Target, phosphoserine phosphatase 1 from Aneurinibacillus: MKWIWMRHGETKENRERRYLGHYDAPLSASGRQQVEEAAALLGSEQITRVYTSDLLRCVETAAIMTAARQVVPVKIRELRELDFGHWDCNTYEEIMNDDPERAKSWYNNPYTTAPPGGETLSMLGDRVDRFLRTLSLDMQTDETALLVSHGGPIRWFQAAWMTDKIEPFWQMLGVAPAGFFAVRYNGDRWSR

Starting design, a 63-residue minibinder: MSFDAEKYAEELLELIKKYGGKVTIDEMVEALAKELGIDFTEEQKEILRDEAVEKMSDMIIKD

Predicted starting complex, target first:
Amino acid sequence: MKWIWMRHGETKENRERRYLGHYDAPLSASGRQQVEEAAALLGSEQITRVYTSDLLRCVETAAIMTAARQVVPVKIRELRELDFGHWDCNTYEEIMNDDPERAKSWYNNPYTTAPPGGETLSMLGDRVDRFLRTLSLDMQTDETALLVSHGGPIRWFQAAWMTDKIEPFWQMLGVAPAGFFAVRYNGDRWSR
Amino acid sequence: MSFDAEKYAEELLELIKKYGGKVTIDEMVEALAKELGIDFTEEQKEILRDEAVEKMSDMIIKD
């Protein structure tokens, strides 16, 4: 079985260097164009299932990716970005001006510290893992799923699912807006 | 000899990339100090943490 991970297209808030968690930002015009180009690049892929974060930027990305296909995207809350809580839509400068010690504490250990009103990286990992375990048991070996999500869940997958042990989250490269990569299950591990 | 904040913050960032999530930034500052044989002051450690956190924020925001 094959999974294609895809990050949503660019938003205005991405260009403004704002943290985006559960704030429901739409794609920008350039973000839509990025996704249209990705759709063309993936045009020959036989995608049998599409799962998307239920946040608007991912829903819009999935809609573009499926406009010429016979598959309907399924919205999955577990594929949402990290809940940044009160940091949502703020810049780095804004959060450091407001509560620098909380921000430093989060970067020091994001697995056990949450943004105020948000979630820890461990909580994100748990919900992503629950969905992916269910999906892996439900898919046939000849199927290809498109997973439309965000930087956090993608880095989590790279860190926790593509190796023998959980690798450091900060070591993972992620993907650019509308970027994608494919992985296959070989009976033991997910690899590119 | 001198406290080159930029150089040491880049070295700290590489440790964070390699060990972050398993080991805290505070622990990695202590490990860097031990490796280099430098007894950083508390003010110098704060500067290194601040520089590293800003570099990490660029990784998250660009992502």
């Amino acid at each position: 079985m094959k999974w294609i991970w895809m990050r949503h297209g660019e938003t205005k808030e991405n260009r403004e260097r704002r943290y985006l968690g559960h704030y429901d930002a739409p794609l920008s015009a350039s973000g839509r164009q990025q996704v249209e180009e990705a759709a063309a690049l993936l045009g020959s892929e036989q995608i049998t299932r599409v799962y998307t974060s239920d946040l608007l930027r991912c829903v819009e990305t999935a809609a573009i990716m499926t406009a010429a296909r016979q598959v309907v995207p399924v919205k999955i809350r577990e594929l949402r970005e990290l809940d940044f809580g009160h940091w949502d839509c703020n810049t780095y400068e804004e959060i450091m001006n407001d509560d620098p010690e909380r921000a430093k504490s989060w970067y020091n250990n994001p697995y056990t510290t949450a943004p105020p009103g948000g979630e820890t990286l461990s909580m994100l990992g748990d919900r992503v893992d629950r969905f992916l375990r269910t999906l892996s048991l439900d898919m046939q070996t000849d199927e290809t799923a498109l997973l439309v999500s965000h930087g956090g869940p993608i880095r989590w997958f790279q860190a926790a699912w593509m190796t023998d042990k959980i690798e450091p989250f900060w070591q993972m490269l992620g993907v650019a807006p509308a970027g994608f990569f494919a992985v296959r299950y070989n009976g033991d591990r997910w690899s590119r | 000899m001198s406290f080159d904040a930029e150089k040491y913050a880049e070295e700290l960032l590489e440790l964070i990339k390699k060990y972050g999530g398993k080991v805290t930034i505070d622990e990695m500052v202590e490990a860097l100090a031990k490796e280099l044989g430098i007894d950083f002051t508390e003010e110098q450690k704060e500067i290194l943490r601040d520089e590293a956190v800003e570099k990490m924020s660029d990784m998250i925001i660009k992502d």

The site combines aromatic target residues (Tyr19, Tyr92, Tyr107, Trp170) with polar Asn108 and positively charged Arg17, Lys104 and Arg155. The binder meets it mainly through its third helix. All structures here are modelled, and every effect on binding is a prediction rather than a measurement.

## Positions 54 and 56

What does E54S/M56E do to binding?

Prediction: Binding is reduced. In the starting binder's third helix, Glu54 rests on target Tyr92, and Met56 on target Tyr107 and Trp170. The variant cannot be placed reliably. A charge between aromatic rings may be costly, but the shortening at 54 could also contribute.

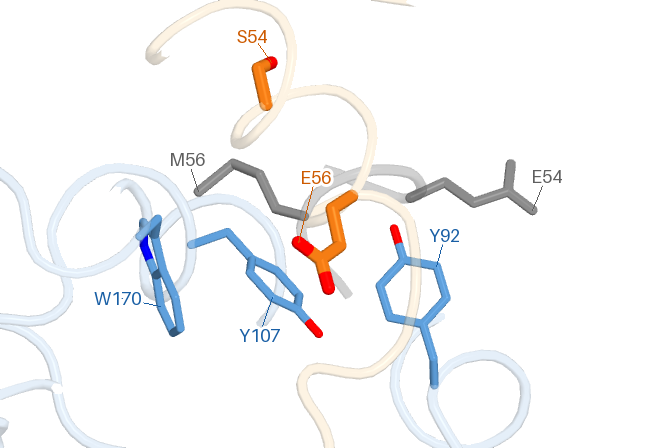
M56E and E54S near Tyr92, Tyr107 and Trp170, with old side chains gray, new ones orange and target residues blue. Only one of the repeated predictions is pictured each time, with dashes for its possible hydrogen bonds; the discussion ignores those that don't recur across predictions.

## Positions 54 and 59

After E54K/M59I, how does the binder compare with the starting design?

Prediction: It binds better, and both changes are kept. Lys54 still lies against target Tyr92 and Ile59 against target Trp170, while binder Ile60 now reaches target Phe84. Hydrophobic packing may improve, though neither change is tested alone.

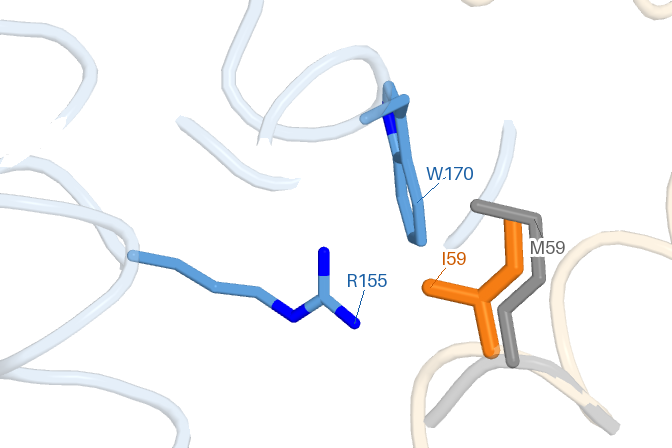
M59I beside target Arg155 and Trp170.

## Positions 21 and 57

True or false: G21T/S57N raises affinity over the best design so far.

Prediction: False; affinity falls. The binder's loop residue Gly21 only grazes target Tyr111, whereas threonine packs against it and Asn109. Binder Ser57 sits against target Tyr92 and Tyr107; asparagine adds hydrogen bonds to Tyr19 and Tyr107. Binder Ile60 loses target Phe84, however, so the larger residues may shift the fit.

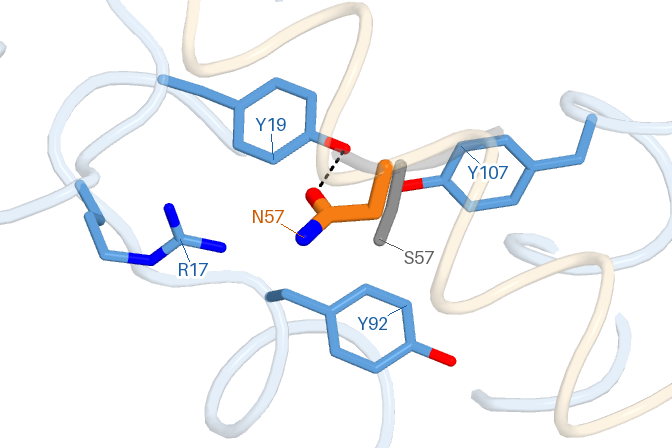
S57N among target Arg17, Tyr19, Tyr92 and Tyr107.

## Positions 26 and 57

Is D26H/S57V a poorer binder than the best design so far?

Prediction: Yes, far poorer. Asp26, in the binder's second helix, only brushes target Asn108, while Ser57 nestles against target Tyr92 and Tyr107. No dependable binding arrangement emerges. Branched valine may crowd the tyrosines, although histidine could share the blame.

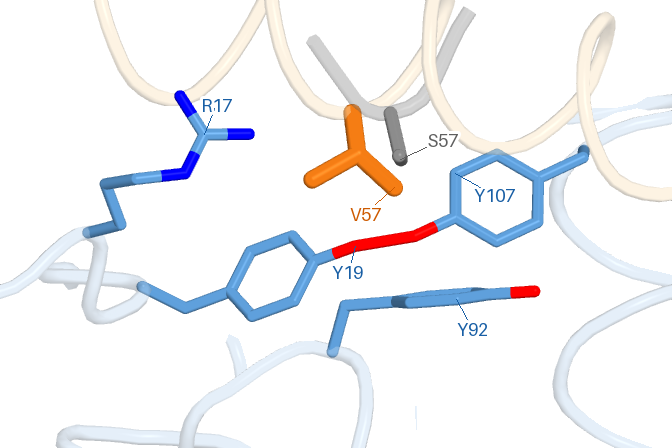
S57V among target Arg17, Tyr19, Tyr92 and Tyr107.

## Positions 25 and 57

What is the effect of I25Y/S57G on binding?

Prediction: Binding is greatly reduced. Ile25, in the binder's second helix, packs against target Asn108 and hydrogen-bonds to it through the backbone. The variant finds no convincing placement. Tyrosine may be too bulky here, and glycine at 57 removes the side chain facing the target tyrosines and may loosen the helix.

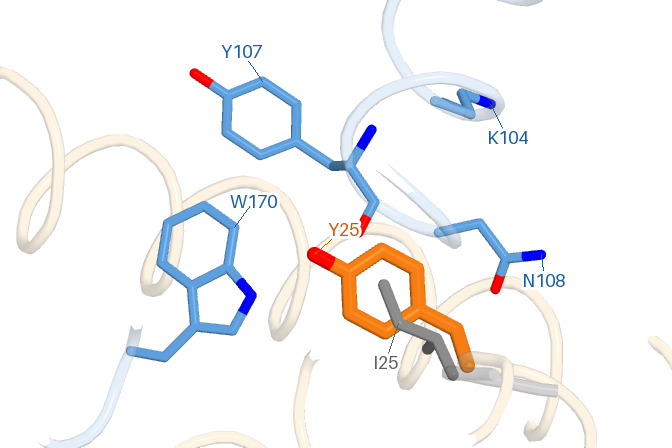
I25Y, laid onto the earlier design's pose, near target Lys104, Tyr107, Asn108 and Trp170.

## Positions 18 and 60

Following K18Y/I60F, how does the binder compare with the best design so far?

Prediction: It binds worse. Position 18, in the binder's first helix, hardly meets the target with either residue. Binder Ile60 fits among target Tyr19, Phe84, Trp106, Tyr107 and Trp170; phenylalanine gains Phe169 but gives up Tyr107 and Trp170. Binder Ile59 also leaves target Trp170, and binder Lys62 loses its backbone hydrogen bond to target Arg7. The ring may be too large for this pocket.

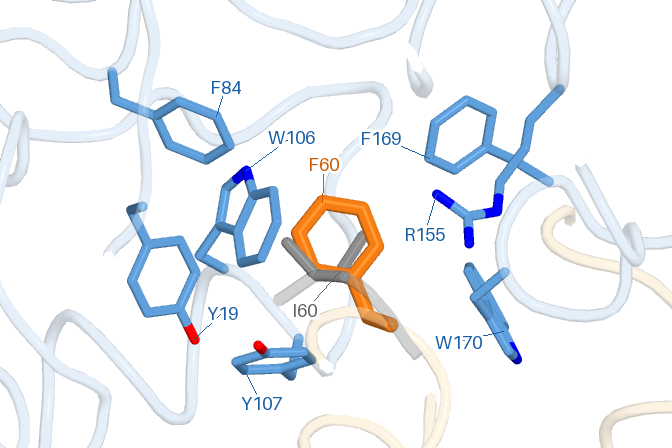
I60F among target Tyr19, Phe84, Trp106, Tyr107, Phe169 and Trp170.

## Position 24

True or false: T24Y boosts affinity.

Prediction: False; affinity drops. Thr24, in the loop before the binder's second helix, touches target Asn108. Tyrosine also reaches Asn109, while binder Ile60 loses target Tyr107. The contacts offer no clear explanation, but threonine often caps the start of a helix, a role tyrosine fills poorly.

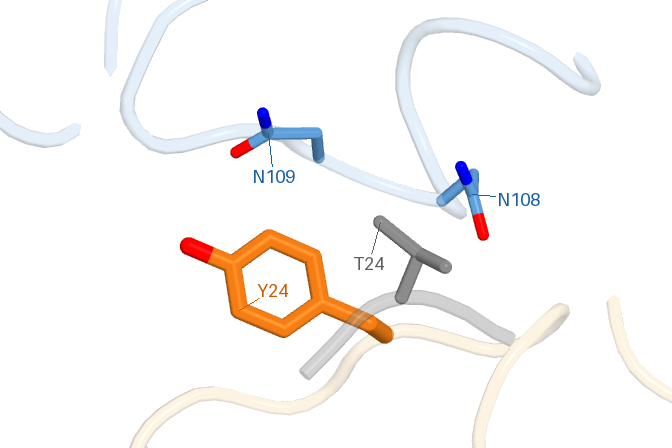
T24Y beside target Asn108 and Asn109.

## Positions 56 and 61

Is M56A/I61G a poorer binder than the best design so far?

Prediction: Yes, by a wide margin. Binder Met56 covers target Tyr107 and Trp170, and binder Ile61 lies on target Arg17 and Tyr19. With both trimmed, the modelled placement is unreliable, plausibly because so much hydrophobic surface disappears.

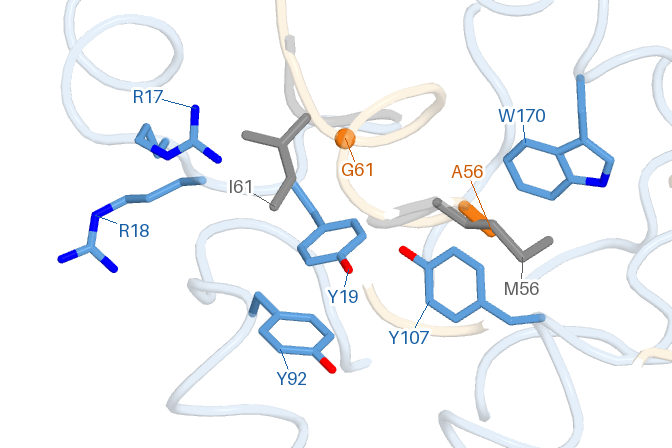
I61G and M56A, laid onto the earlier design's pose, near target Arg17, Tyr19, Tyr107 and Trp170.

## Positions 53 and 54

What does V53I/K54E do to binding?

Prediction: Binding is essentially unaltered, and the changes are not kept. Like Val53, binder Ile53 contacts target Tyr92 and Tyr107, and it adds Lys104; binder Ser57 and Ile60 both lose Tyr107. Position 54 stays on target Tyr92 with either charge, suggesting that its long side chain matters more than its sign, though the changes could offset each other.

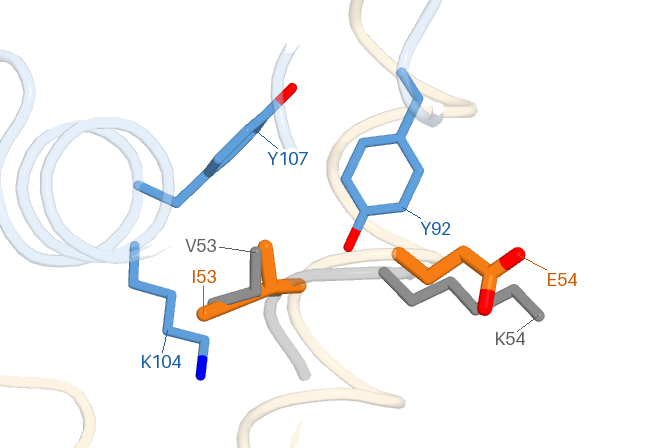
V53I and K54E beside target Tyr92, Lys104 and Tyr107.

## Positions 49 and 63

With R49F/D63Q, how does the binder compare with the best design so far?

Prediction: It binds better, and both changes carry forward. Arg49, in the binder's third helix, has no lasting target contact, whereas phenylalanine packs against target Lys104 and Asn108. At the binder's tip, Gln63 trades aspartate's salt bridge with target Arg155 for a hydrogen bond and touches target Glu81 and Gly151. A ring suits lysine's hydrocarbon stem, and a neutral amide may sit comfortably between opposite charges; either could explain the gain.

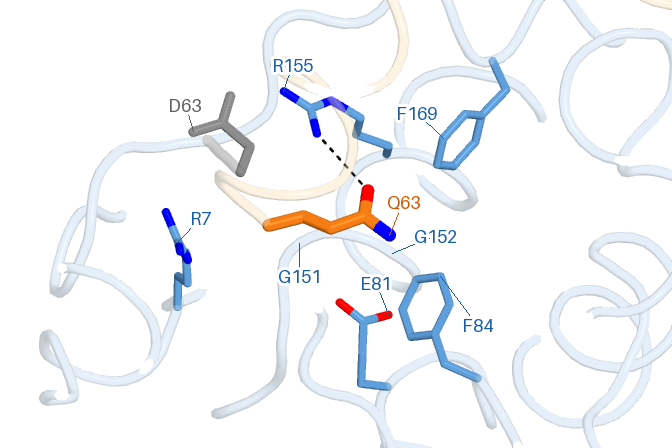
D63Q near target Arg7, Glu81, Gly151 and Arg155.

## Positions 58 and 59

True or false: D58A/I59H increases affinity.

Prediction: False; affinity falls sharply. Binder Asp58 forms a salt bridge with target Arg17, while binder Ile59 packs on target Trp170 and hydrogen-bonds to Arg155 through its backbone. No trustworthy complex results. Alanine cannot pair with arginine, and polar histidine may suit the tryptophan less well.

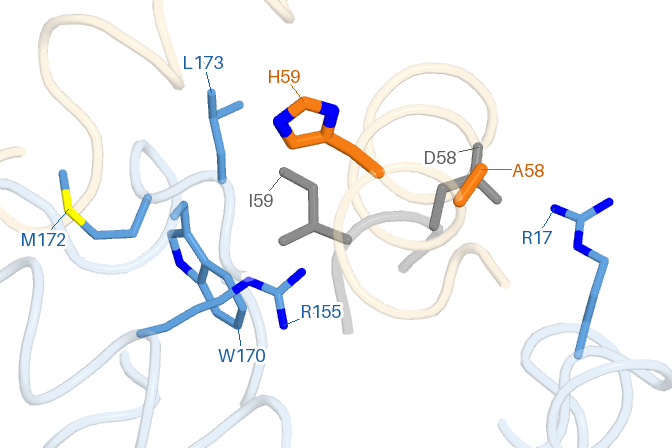
I59H and D58A near target Arg17, Arg155 and Trp170.

## Position 58

Is D58P a poorer binder than the best design so far?

Prediction: Yes, much poorer. The variant has no well-defined position on the target. Like alanine, proline removes the charge that pairs with target Arg17, which hints that this salt bridge matters. Proline may also distort the binder's third helix.

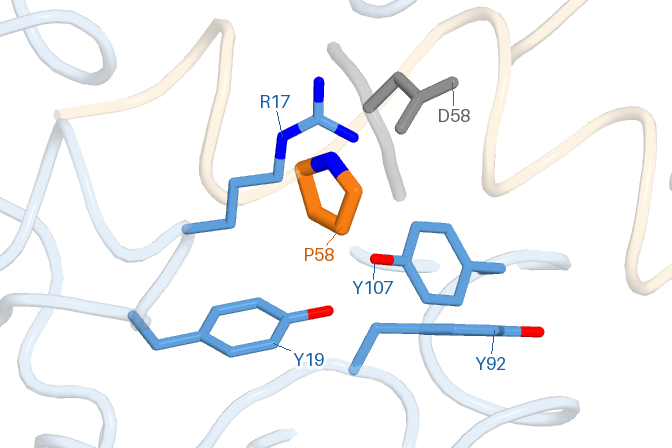
D58P near target Arg17, Tyr19, Tyr92 and Tyr107.

## Positions 20 and 50

What is the effect of G20W/D50Q on binding?

Prediction: Binding is reduced. The binder's loop residue Gly20 skims the target, whereas tryptophan packs against target Pro110, Leu121, Phe169 and Trp170 and hydrogen-bonds to the Tyr107 backbone. Gln50 swaps aspartate's salt bridge with target Lys104 for hydrogen bonding to Tyr92. Binder Lys54 gains a salt bridge with target Glu93, but binder Ile16 and Lys17 come off target Trp170. The new contacts may not repay those displaced.

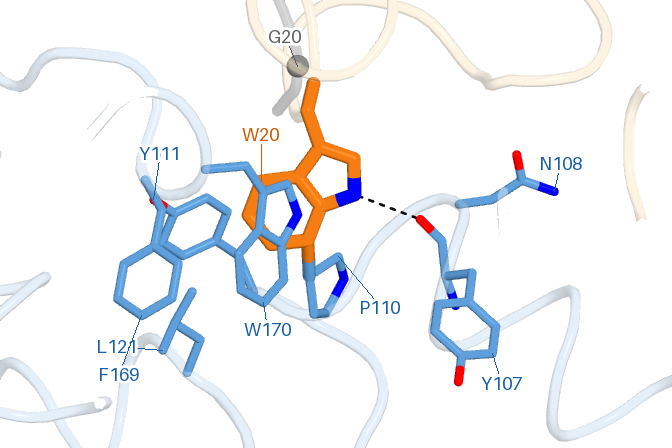
G20W near target Tyr107, Pro110, Leu121, Phe169 and Trp170.

## Positions 16 and 25

Following I16V/I25L, how does the binder compare with the best design so far?

Prediction: It binds better, and both changes are kept. Val16, in the binder's first helix, preserves the contact with target Trp170. Leu25 retains its hold on target Asn108 and adds a hydrogen bond between the backbones. Binder Asp26 also gains a backbone hydrogen bond to Asn108, and binder Gln63 packs on target Arg155, though binder Ile60 loses target Tyr107. Together, these modest reshapings may seat the second helix more snugly.

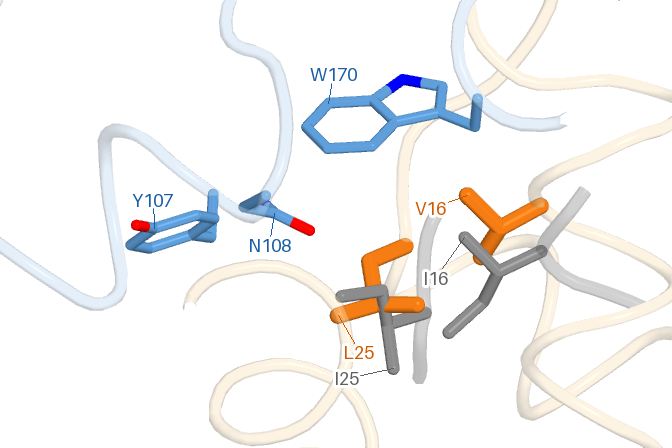
I25L and I16V beside target Tyr107, Asn108 and Trp170.

## Position 26

True or false: D26R boosts affinity.

Prediction: True; affinity rises, and the change is kept. Binder Asp26 hydrogen-bonds to target Asn108 through both backbone and side chain. Arginine keeps only the backbone bond, and binder Gln63 stops packing on target Arg155. These contacts do not account for the improvement.

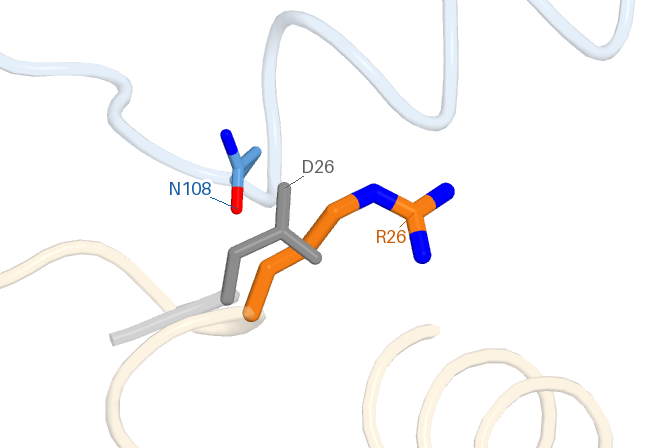
D26R beside target Asn108.

## What does this target want from a binder?

The best design overall carries I16V/I25L/D26R/R49F/E54K/M59I/D63Q. It is predicted to bind far better than the starting design, with a confidently modelled interface.

Its sequence: MSFDAEKYAEELLELVKKYGGKVTLREMVEALAKELGIDFTEEQKEILFDEAVKKMSDIIIKQ

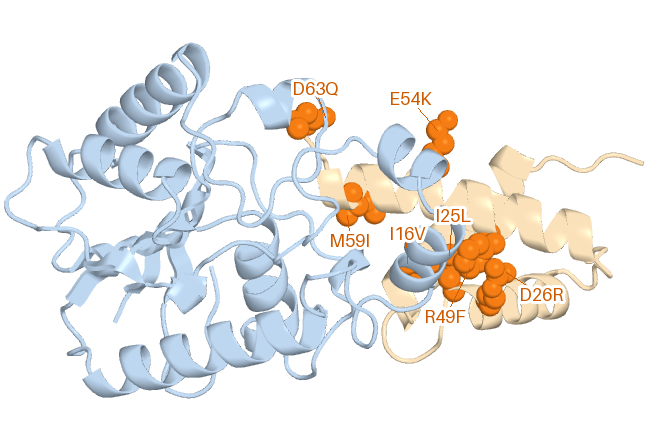
The final complex, with the target pale blue, the binder pale orange and side chains that differ from the start as orange spheres.

The predictions favor a third helix that presents aliphatic side chains to the target's aromatic surface: Val53, Met56, Ile59, Ile60 and Ile61, with small Ser57 against the tyrosines and a long side chain at 54. Acidic binder residues flank this patch, Asp58 pairing with target Arg17, and Glu46 and Asp50 with target Lys104.

Around that core, they favor binder Val16 on target Trp170, and binder Thr24, Leu25, Arg26 and Phe49 around target Asn108, with backbone hydrogen bonds from 25 and 26. Neutral Gln63 ends the binder near target Arg7.

They disfavor proline at binder position 58 and tyrosine at 24. With less certainty, since the changes come in pairs, they also disfavor replacing Ser57, trimming Met56 or Ile61, putting a charge at 56, and adding large rings at 20, 25 or 60. Extra contacts alone do not ensure better predicted binding.